Side-chain changes in a nanobody directed at bacterial undecaprenyl-diphosphate synthase

The nanobody covered a surface of bacterial ditrans,polycis-undecaprenyl-diphosphate synthase formed by a loop near the N-terminus, neighboring strands and loops, and a charged patch toward the C-terminus. All structures and all shifts in binding described here came from computation, not experiment.

Target sequence: MSDFLVVPHHIAIVMDGNGRWATRRFLPRLAGHKQGVDSLRRCARACVQRGVSVLTVFAFSSENWNRPADEVSGLMELLAMALAREVPQLKKDGVRLYFVGERTGLSPKVREGLAKAEEATAENTRLVLNVCFNYGGRWDIAQAAASLSARGEAITESSLHGAMGMAHVPDPDLVIRTGGEMRISNFLLWQAAYSEFFFSDRLWPDFDESALDEAIAAFGGRERRFGKTSEQILSAHPHPMPG

Starting nanobody (VHH) sequence: QVQLVESGGGLVQAGGSLRLSCAASGNISKIDSMGWYRQTPGSQRELVATIRYLLGRFAGNTNYVDSVKGRFTISGDNAKNTVYLQMSSLKPEDTAVYYCNLLLYGSGPRHRKNYWGQGTQVTVSS

Structure prediction before any mutation:
């Protein structure tokens, strides 16, 4: 009997390409962001159906540091409000929302909206959806260390891991980036240490179930090539879709 | 170290019921899932049911092999780190050794480890 996992437990996604999607269609950029939120809802449902337990998404990358801080904050607020409209359907689908990032820079209205969304979905168990708002991997490491220091706690790999923004879930098995770029862009710098990566040329609004299946198949196919005997493969069952 | 303690097997007439339990202890803070597999002599061990661990409890997705759907139910008791397999409407073809499985999430996707109980015999007579 061997170790096996065909379906990732935790998928993390850098969602890139909303702006380009709108520009190619001669639409306002807001239309691209709205379509991207709809794609997130569909992707979360697809994850539930495939037996993925954790989905983590990153709406902004380190490439946004070239923009004024007010513009980035405004985009985060628009995205948060758009996601809030999806909460009833996400709740129905069994999705638990968890927001990760620096909240003190967000308006009180946005902070309250995020808290209400978390509360409304807190009893759901089919999927944890982590939404990274106002997040950076370097920030996460720094805040974790500062938190431990303020509490007078020793800083070790274990304690730092427990103080990170994602401590409530295991590290991602698979990190996907859409939009054609092949880099991590200050996403989960600590948590992705052992993750496998999949880079998609699809823009985020075009990232559908077929694209998700391609990424999952690549993850599972690598396992088949590097260690399983015929007996292990025949006796192994992937974690299933919900009935 | 990890320990799995199984109980609940035995002899039962067709149509009857049994409840298997499996308590996990030791270094088990990184659980992916628990489940039940079964094996007959000369055959490969096959899945019966699994339940995913999420946010400190056995409340995630469940899976069943088609031959037991509607008859078997997997559930968990988070306070005891224990999973149960409630078996109803048992048939002679359910006769097998049932093994508890614990899958722990390691340092990455290729470092997960399976742990197995010693197995408990379930015998369903005609």
């Amino acid at each position: 009997m061997s170790d096996f996992l065909v379906v990732p437990h935790h998928i993390a996604i850098v969602m890139d390409g909303n702006g380009r999607w709108a520009t190619r269609r001669f639409l306002p950029r807001l239309a691209g962001h709205k379509q991207g939120v709809d794609s997130l809802r569909r992707c979360a449902r697809a994850c539930v159906q495939r037996g993925v337990s954790v989905l983590t998404v990153f709406a902004f990358s380190s490439e946004n540091w070239n923009r004024p801080a007010d513009e980035v904050s405004g985009l985060m607020e628009l995205l948060a409000m758009a996601l809030a409209r999806e909460v009833p359907q996400l709740k129905k689908d069994g999705v638990r929302l968890y927001f990760v990032g620096e909240r003190t820079g967000l308006s009180p209205k946005v902070r309250e909206g995020l808290a209400k969304a978390e509360e409304a979905t807190a009893e759901n168990t089919r999927l944890v959806l982590n939404v990274c708002f106002n997040y950076g991997g370097r920030w996460d490491i720094a805040q974790a260390a500062a938190s431990l220091s303020a509490r007078g706690e020793a800083i070790t790999e274990s304690s730092l891991h427990g103080a990170m923004g994602m401590a409530h879930v295991p590290d991602p098995d698979l990190v996907i980036r859409t939009g054609g770029e092949m880099r991590i862009s200050n996403f989960l710098l600590w948590q992705a240490a052992y993750s496998e990566f999949f880079f998609s040329d699809r823009l985020w609004p075009d990232f559908d179930e077929s694209a998700l299946d391609e990424a999952i198949a690549a993850f599972g196919g690598r396992e088949r090539r590097f260690g399983k005997t015929s007996e292990q493969i025949l006796s192994a069952h992937p974690h299933p879709m919900p009935g | 170290q990890v320990q799995l303690v199984e109980s609940g097997g035995g002899l039962v007439q067709a149509g009857g019921s049994l409840r298997l339990s499996c308590a996990a202890s030791g270094n088990i803070s990184k659980i992916d899932s628990m489940g039940w597999y079964r094996q007959t002599p000369g055959s490969q061990r096959e899945l019966v049911a699994t339940i995913r661990y999420l946010l400190g409890r056995f409340a995630g997705n469940t899976n069943y092999v088609d031959s037991v759907k509607g008859r078997f139910t997997i559930s968990g008791d988070n306070a005891k780190n224990t999973v149960y397999l409630q078996m109803s409407s048992l048939k002679p073809e359910d006769t097998a050794v049932y093994y508890c499985n614990l899958l722990l999430y390691g340092s990455g996707p290729r470092h997960r480890k399976n742990y197995w109980g010693q197995g408990t015999q379930v015998t369903v007579s005609s």

Residues were numbered sequentially along each chain, without an antibody numbering scheme. In the starting model, the binder's CDR2 lay across target His9, Gly51, Ser53 and Val128, while CDR3 reached target Pro170, Asp173, Glu196 and Glu223. Each variant was made from, and compared with, the best design so far, initially this starting sequence. All changes were in the binder.

1. I31F left computed binding about level. This CDR1 position made no steady contact with the target as either isoleucine or phenylalanine, so the ring apparently had nothing to pack against. The pose shifted, and the starting design was retained.

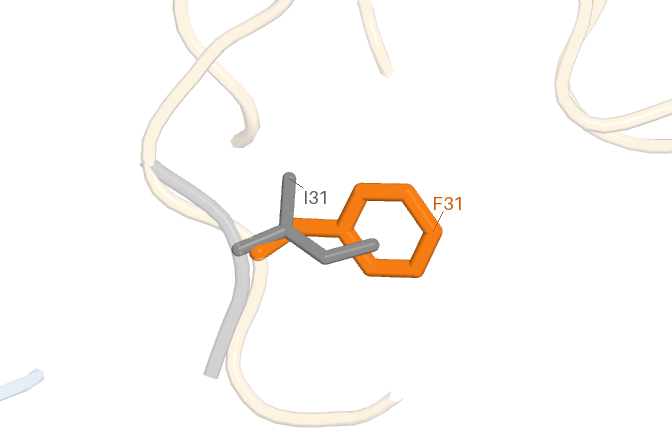
Position 31 in I31F, with the old side chain gray and the new one orange; target residues, blue in the close-ups, were too distant to be drawn here. In every panel, a dashed line is a polar contact in that particular model; the text counts only contacts that most of the models share.

2. L55Y/Y105L/P109K scored far below the starting design. Binder Leu55 in CDR2 had rested on target Arg96, Val128 and His168. In CDR3, Tyr105 had lain against target Pro170, and Pro109 against target Asp173, Glu196 and Phe219. The variant could not be placed reliably, and with three packing sites altered together, no single change could be blamed.

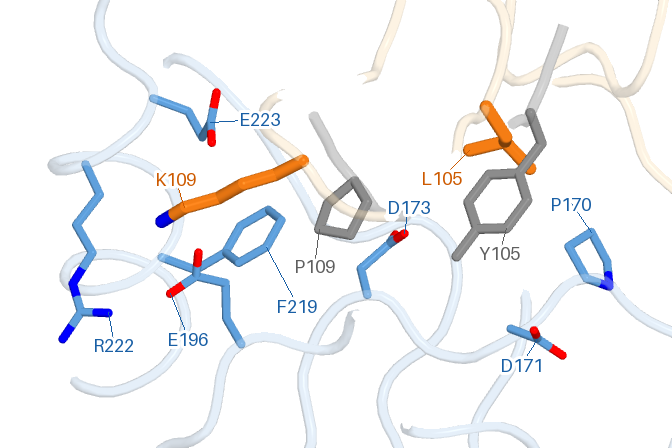
P109K and Y105L, with target Pro170, Asp173, Glu196 and Phe219 among the residues drawn.

3. With D32Q/Y53W/N114K, computed binding went down. Binder Asp32 in CDR1 had packed against target His9, whereas glutamine only grazed His9 and Phe4. Binder Tyr53 in CDR2 and Asn114 in CDR3 had brushed target His9 and Phe4, respectively, and their replacements found no steady partner. Binder Ala59 also left target Thr125, so the larger side chains seemed to loosen the interface collectively.

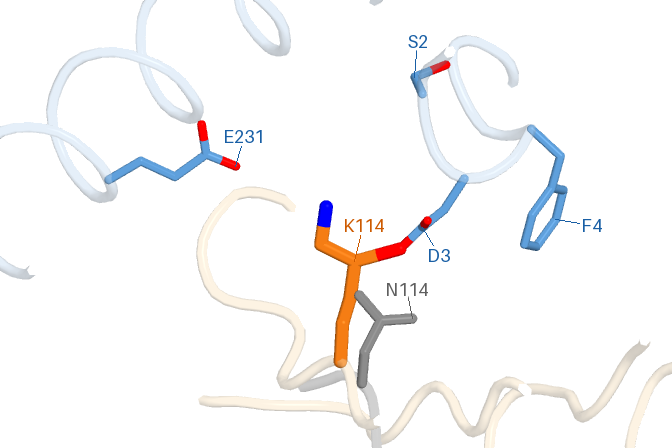
N114K beside target Ser2, Asp3, Phe4 and Glu231.

4. R52L was computed to be strongly unfavorable. Binder Arg52 in CDR2 had packed on target His9 and hydrogen-bonded to target Ser53 and the backbone of Gly51. A leucine side chain cannot make such bonds, and the variant had no dependable docked position, suggesting that the arginine anchored the loop.

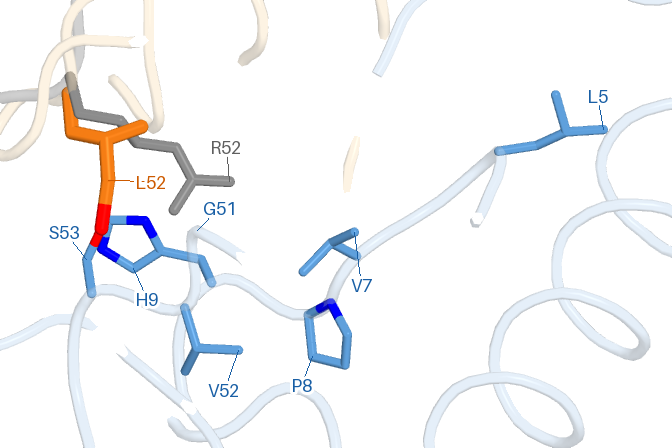
R52L among target Val7, Pro8, His9, Gly51 and Ser53.

5. R110T scored below the starting design. Binder Arg110 in CDR3 had formed salt bridges with target Glu196 and Glu223 and a hydrogen bond to the backbone of Phe219, despite the like charge of nearby target Arg222. Threonine, short and neutral, held none of these, and binder Pro109 lost its packing too. A new hydrogen bond from binder His111 to target Asp173 evidently did not compensate.

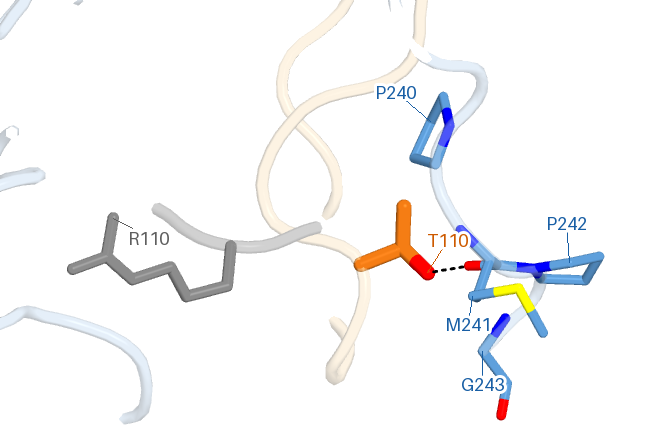
R110T near target Pro240, Met241, Pro242 and Gly243, with the old binder laid onto the new pose.

6. I31F/Y53E/R57K was computed to be favorable and became the best design so far. Where binder Tyr53 had only brushed target His9, Glu53 hydrogen-bonded to it through the side chain and made backbone hydrogen bonds with target His9 and Ser53. Binder Phe31 remained out of contact, and Lys57 in CDR2 gave up the arginine's faint contact with target Glu123 and Thr125. As the pose shifted, binder Arg52 gained a bond to the backbone of target Pro8, and Leu54 replaced Ala59 against target Thr125. The glutamate's polar network was the likeliest source of the gain, although this variant did not isolate it.

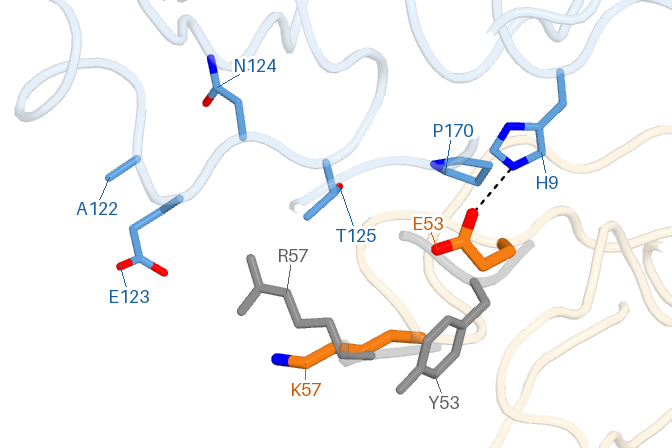
Y53E and R57K, with target His9, Glu123, Thr125 and Pro170 among the residues drawn.

7. S107G scored about the same as the best design so far and was not carried forward. The CDR3 serine had no steady partner, and glycine merely skimmed target Tyr194. Binder Pro109 gained packing on target Phe219 while Arg110 lost some of its own, an exchange with no apparent net benefit.

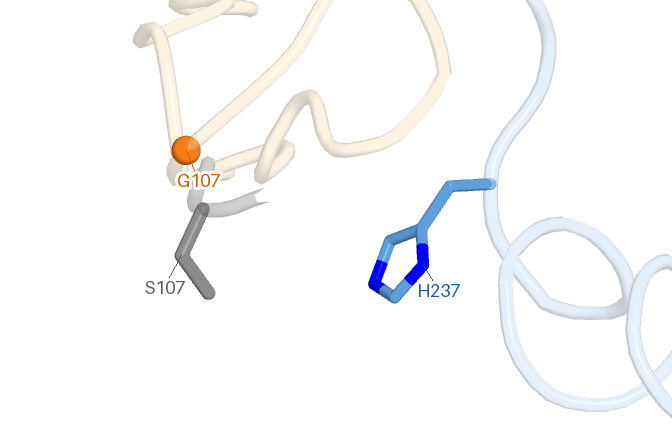
S107G near target His237.

8. Computed binding went up with Y105F, which was kept. In the preceding design, binder Tyr105 had packed on target His9 and Pro170 and also hydrogen-bonded to His9. Phenylalanine preserved the packing without the bond, and binder Pro109 moved from target Tyr194 to Phe219. The ring therefore seemed to be the useful part. A partly buried hydroxyl can cost more in lost hydration than its hydrogen bond repays, though the contacts alone did not establish this.

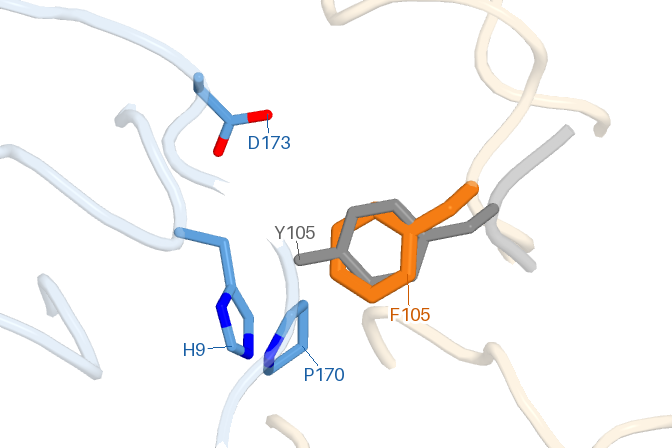
Y105F with target His9, Pro170 and Asp173.

9. R52T sent computed binding sharply down. Binder Arg52 had by then been hydrogen-bonding to the backbones of target Val7, Pro8 and Gly51, as well as packing on His9. Threonine made only glancing contact with target His9 and Ser53, and the adjacent binder Glu53 lost both backbone hydrogen bonds. A small polar group was presumably too short to reach the site that arginine filled.

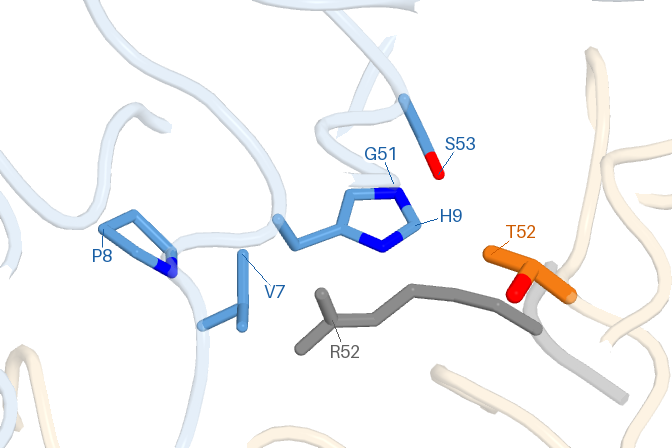
R52T with target Val7, Pro8, His9, Gly51 and Ser53.

10. R110G was computed to be unfavorable. Removing the side chain eliminated the salt bridge to target Glu196 and the hydrogen bond to the backbone of Phe219. The loop resettled, with binder Gly110 making a backbone bond to target Arg224 and binder Pro109 and His111 leaning on target Phe226. As with threonine, Pro109 left target Asp173, Glu196 and Phe219, implying that the arginine helped hold its neighbor on the acidic patch.

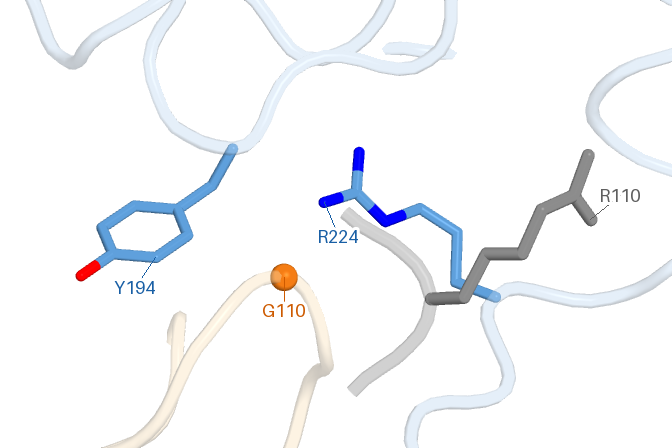
R110G near target Tyr194 and Arg224, with the old binder laid onto the new pose.

11. R52K scored far below the best design so far. Lysine retained the positive charge but made none of the arginine's bonds to the backbones of target Val7, Pro8 and Gly51, and only grazed His9 and Ser53. Binder Glu53 again lost its backbone bonds, and Asp32 its packing on target His9. The site appeared to need the flat guanidinium group, which can donate hydrogen bonds to several carbonyls at once.

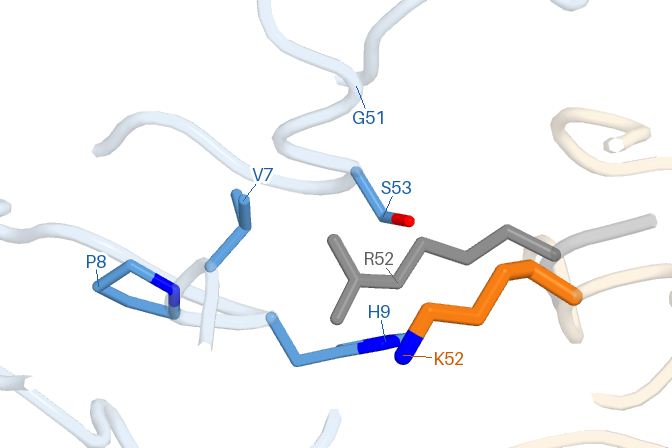
R52K with target Val7, Pro8, His9, Gly51 and Ser53.

12. L54R/F105G/G108A was computed to be highly unfavorable. Binder Leu54 in CDR2 had packed on target Ser53, Thr125 and Val128, Phe105 had covered target His9 and Pro170, and Gly108 in CDR3 had just reached target Tyr194. No trustworthy complex emerged. Placing a long cation on a largely uncharged patch and removing the aromatic ring were both plausible causes, but their effects could not be separated.

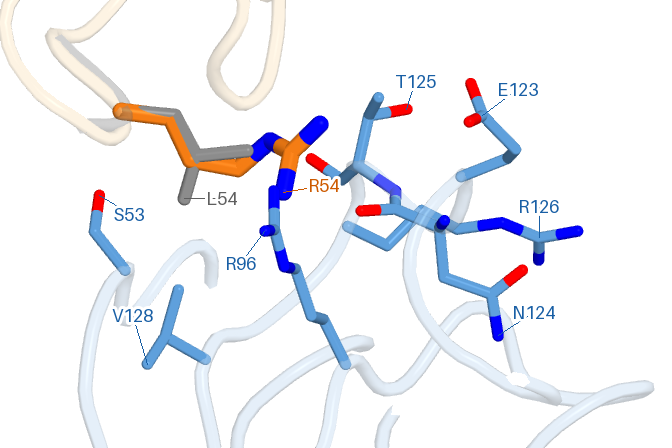
L54R near target Ser53, Arg96, Thr125 and Val128, with the variant laid onto the earlier design's pose.

13. Computed binding went down steeply with E53M/L54R/G108D. Binder Met53 kept none of the glutamate's bonds to target His9 and Ser53, and Asp108 had no steady partner. The nanobody adopted a different pose, in which its Arg54 packed on target Tyr98, bonded to the backbone of Phe99 and formed a salt bridge with Glu118, close to the like-charged Arg103. These contacts apparently fell well short of replacing the original arrangement.

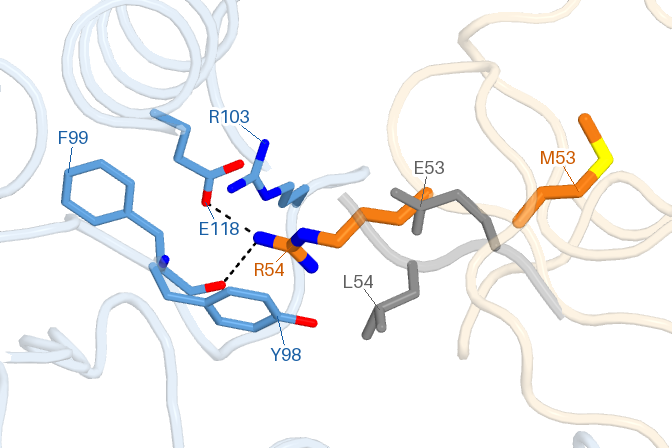
L54R and E53M with target Tyr98, Phe99, Arg103 and Glu118, the old binder laid onto the new pose.

14. E53R scored far below the best design so far. Binder Arg53 had only marginal contact with target His9 and Ser53, losing the glutamate's side-chain and backbone hydrogen bonds, and binder Arg110 lost its bond to target Phe219. This single change supported the inference that a compact hydrogen-bond acceptor suited the histidine better than a long cation did.

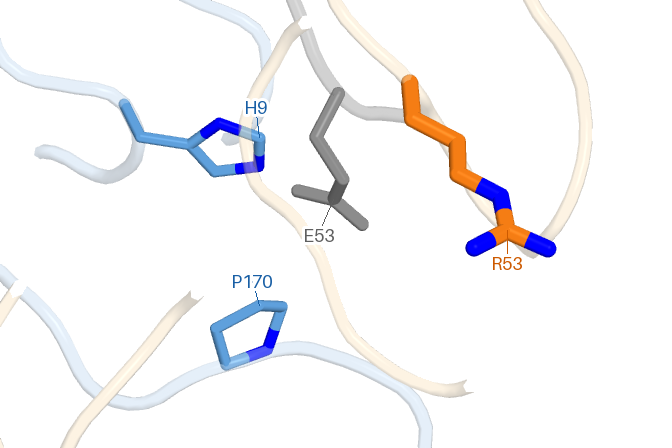
E53R with target His9 and Pro170.

15. F105G/S107R/R112S, all in CDR3, was computed to be markedly unfavorable. Binder Gly105 no longer covered target His9 and Pro170, and Ser112 could not maintain the arginine's salt bridge to target Asp173. Binder Arg107 packed on target Tyr194, which the serine had only brushed. That addition seemed too little to offset two losses, whose separate costs remained unknown.

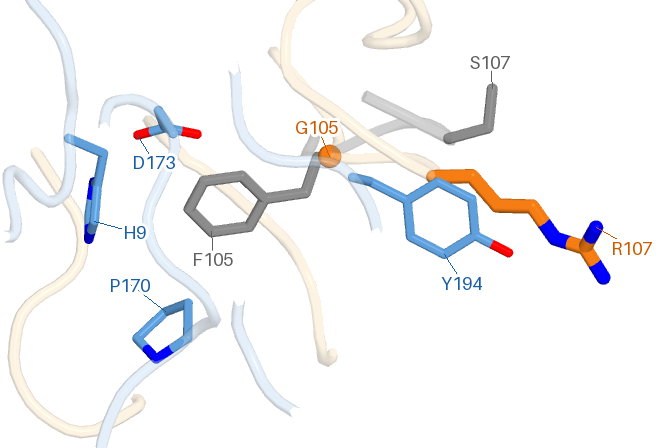
F105G and S107R with target His9, Pro170, Asp173 and Tyr194.

16. L54V scored above the best design so far and replaced it. Binder Leu54 had contacted target Ser53, Thr125 and Val128, whereas valine packed only on Ser53. The pose shifted, however, bringing binder Leu47 onto target Pro240, and binder Thr50 and Arg52 onto target His237. The shorter side chain may have let the nanobody settle against the target's C-terminal tail, since the local contacts did not explain the gain.

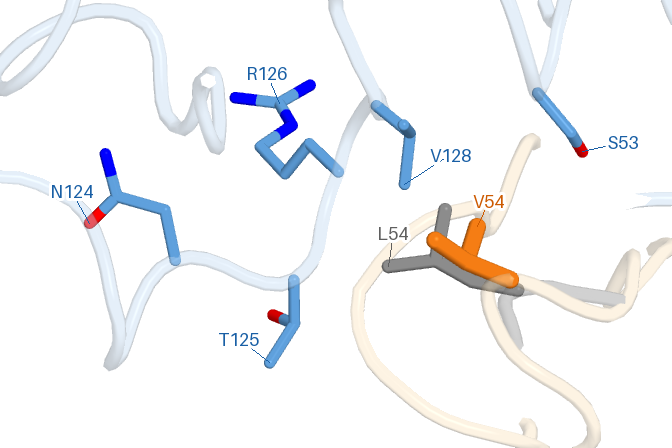
L54V with target Ser53, Asn124, Thr125, Arg126 and Val128.

17. D32N/R52K/F105Y took computed binding a long way down. Binder Asn32 lost the aspartate's slight contact with target His9, while Tyr105 still packed on target His9 and Pro170. Binder Lys52 bonded to target Ser53 and the backbone of Gly51 but missed Val7 and Pro8, and the newly gained tail contacts disappeared. Binder Phe31 now packed on target His9, Val54 and Val169, without rescuing the variant. R52K was the probable main cause, given its large effect alone, although restoring the tyrosine may have contributed.

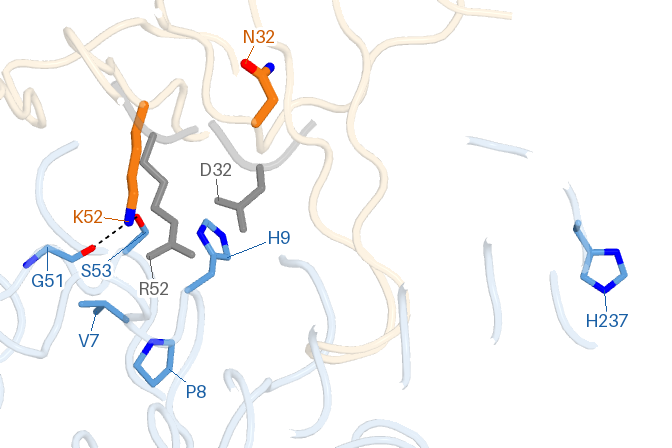
R52K and D32N with target Val7, Pro8, His9, Gly51, Ser53 and His237.

The best design overall was variant 16, which carried I31F/Y53E/L54V/R57K/Y105F. It scored far above the starting design, and its interface was predicted with confidence.

Final nanobody sequence: QVQLVESGGGLVQAGGSLRLSCAASGNISKFDSMGWYRQTPGSQRELVATIREVLGKFAGNTNYVDSVKGRFTISGDNAKNTVYLQMSSLKPEDTAVYYCNLLLFGSGPRHRKNYWGQGTQVTVSS

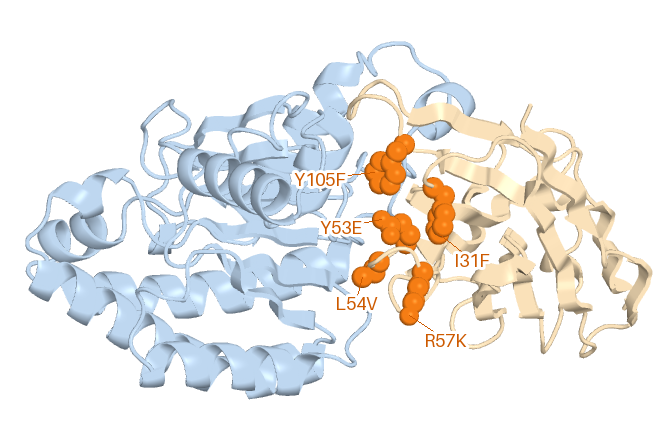
The whole final complex, with the target pale blue, the binder pale orange and the side chains that differ from the start as orange spheres.

On this target, the predictions favored a close fit around His9. Binder position 52 called for arginine to bond with the backbones of target Val7, Pro8 and Gly51, position 53 for glutamate beside target His9, and position 105 for phenylalanine over target His9 and Pro170. At binder position 54, compact valine was preferred. In the final model, binder Leu55 rested on target Arg96, Tyr98, Val128 and His168, and framework residues including Tyr37, Leu47 and Trp116 met the target's C-terminal tail, although none of these was tested alone.

At the acidic patch, the predictions favored binder Arg110 against target Glu196 and Glu223. Binder Pro109 packed alongside and Arg112 paired with target Asp173, but both were changed only in combinations. The single changes tried at binder positions 31 and 107 made little difference. The computed results argued against replacing Arg52, even with lysine, against reversing the charge at position 53, and against shortening Arg110. Arginine at position 54 and glycine at position 105 also looked best avoided, though they appeared only alongside other changes.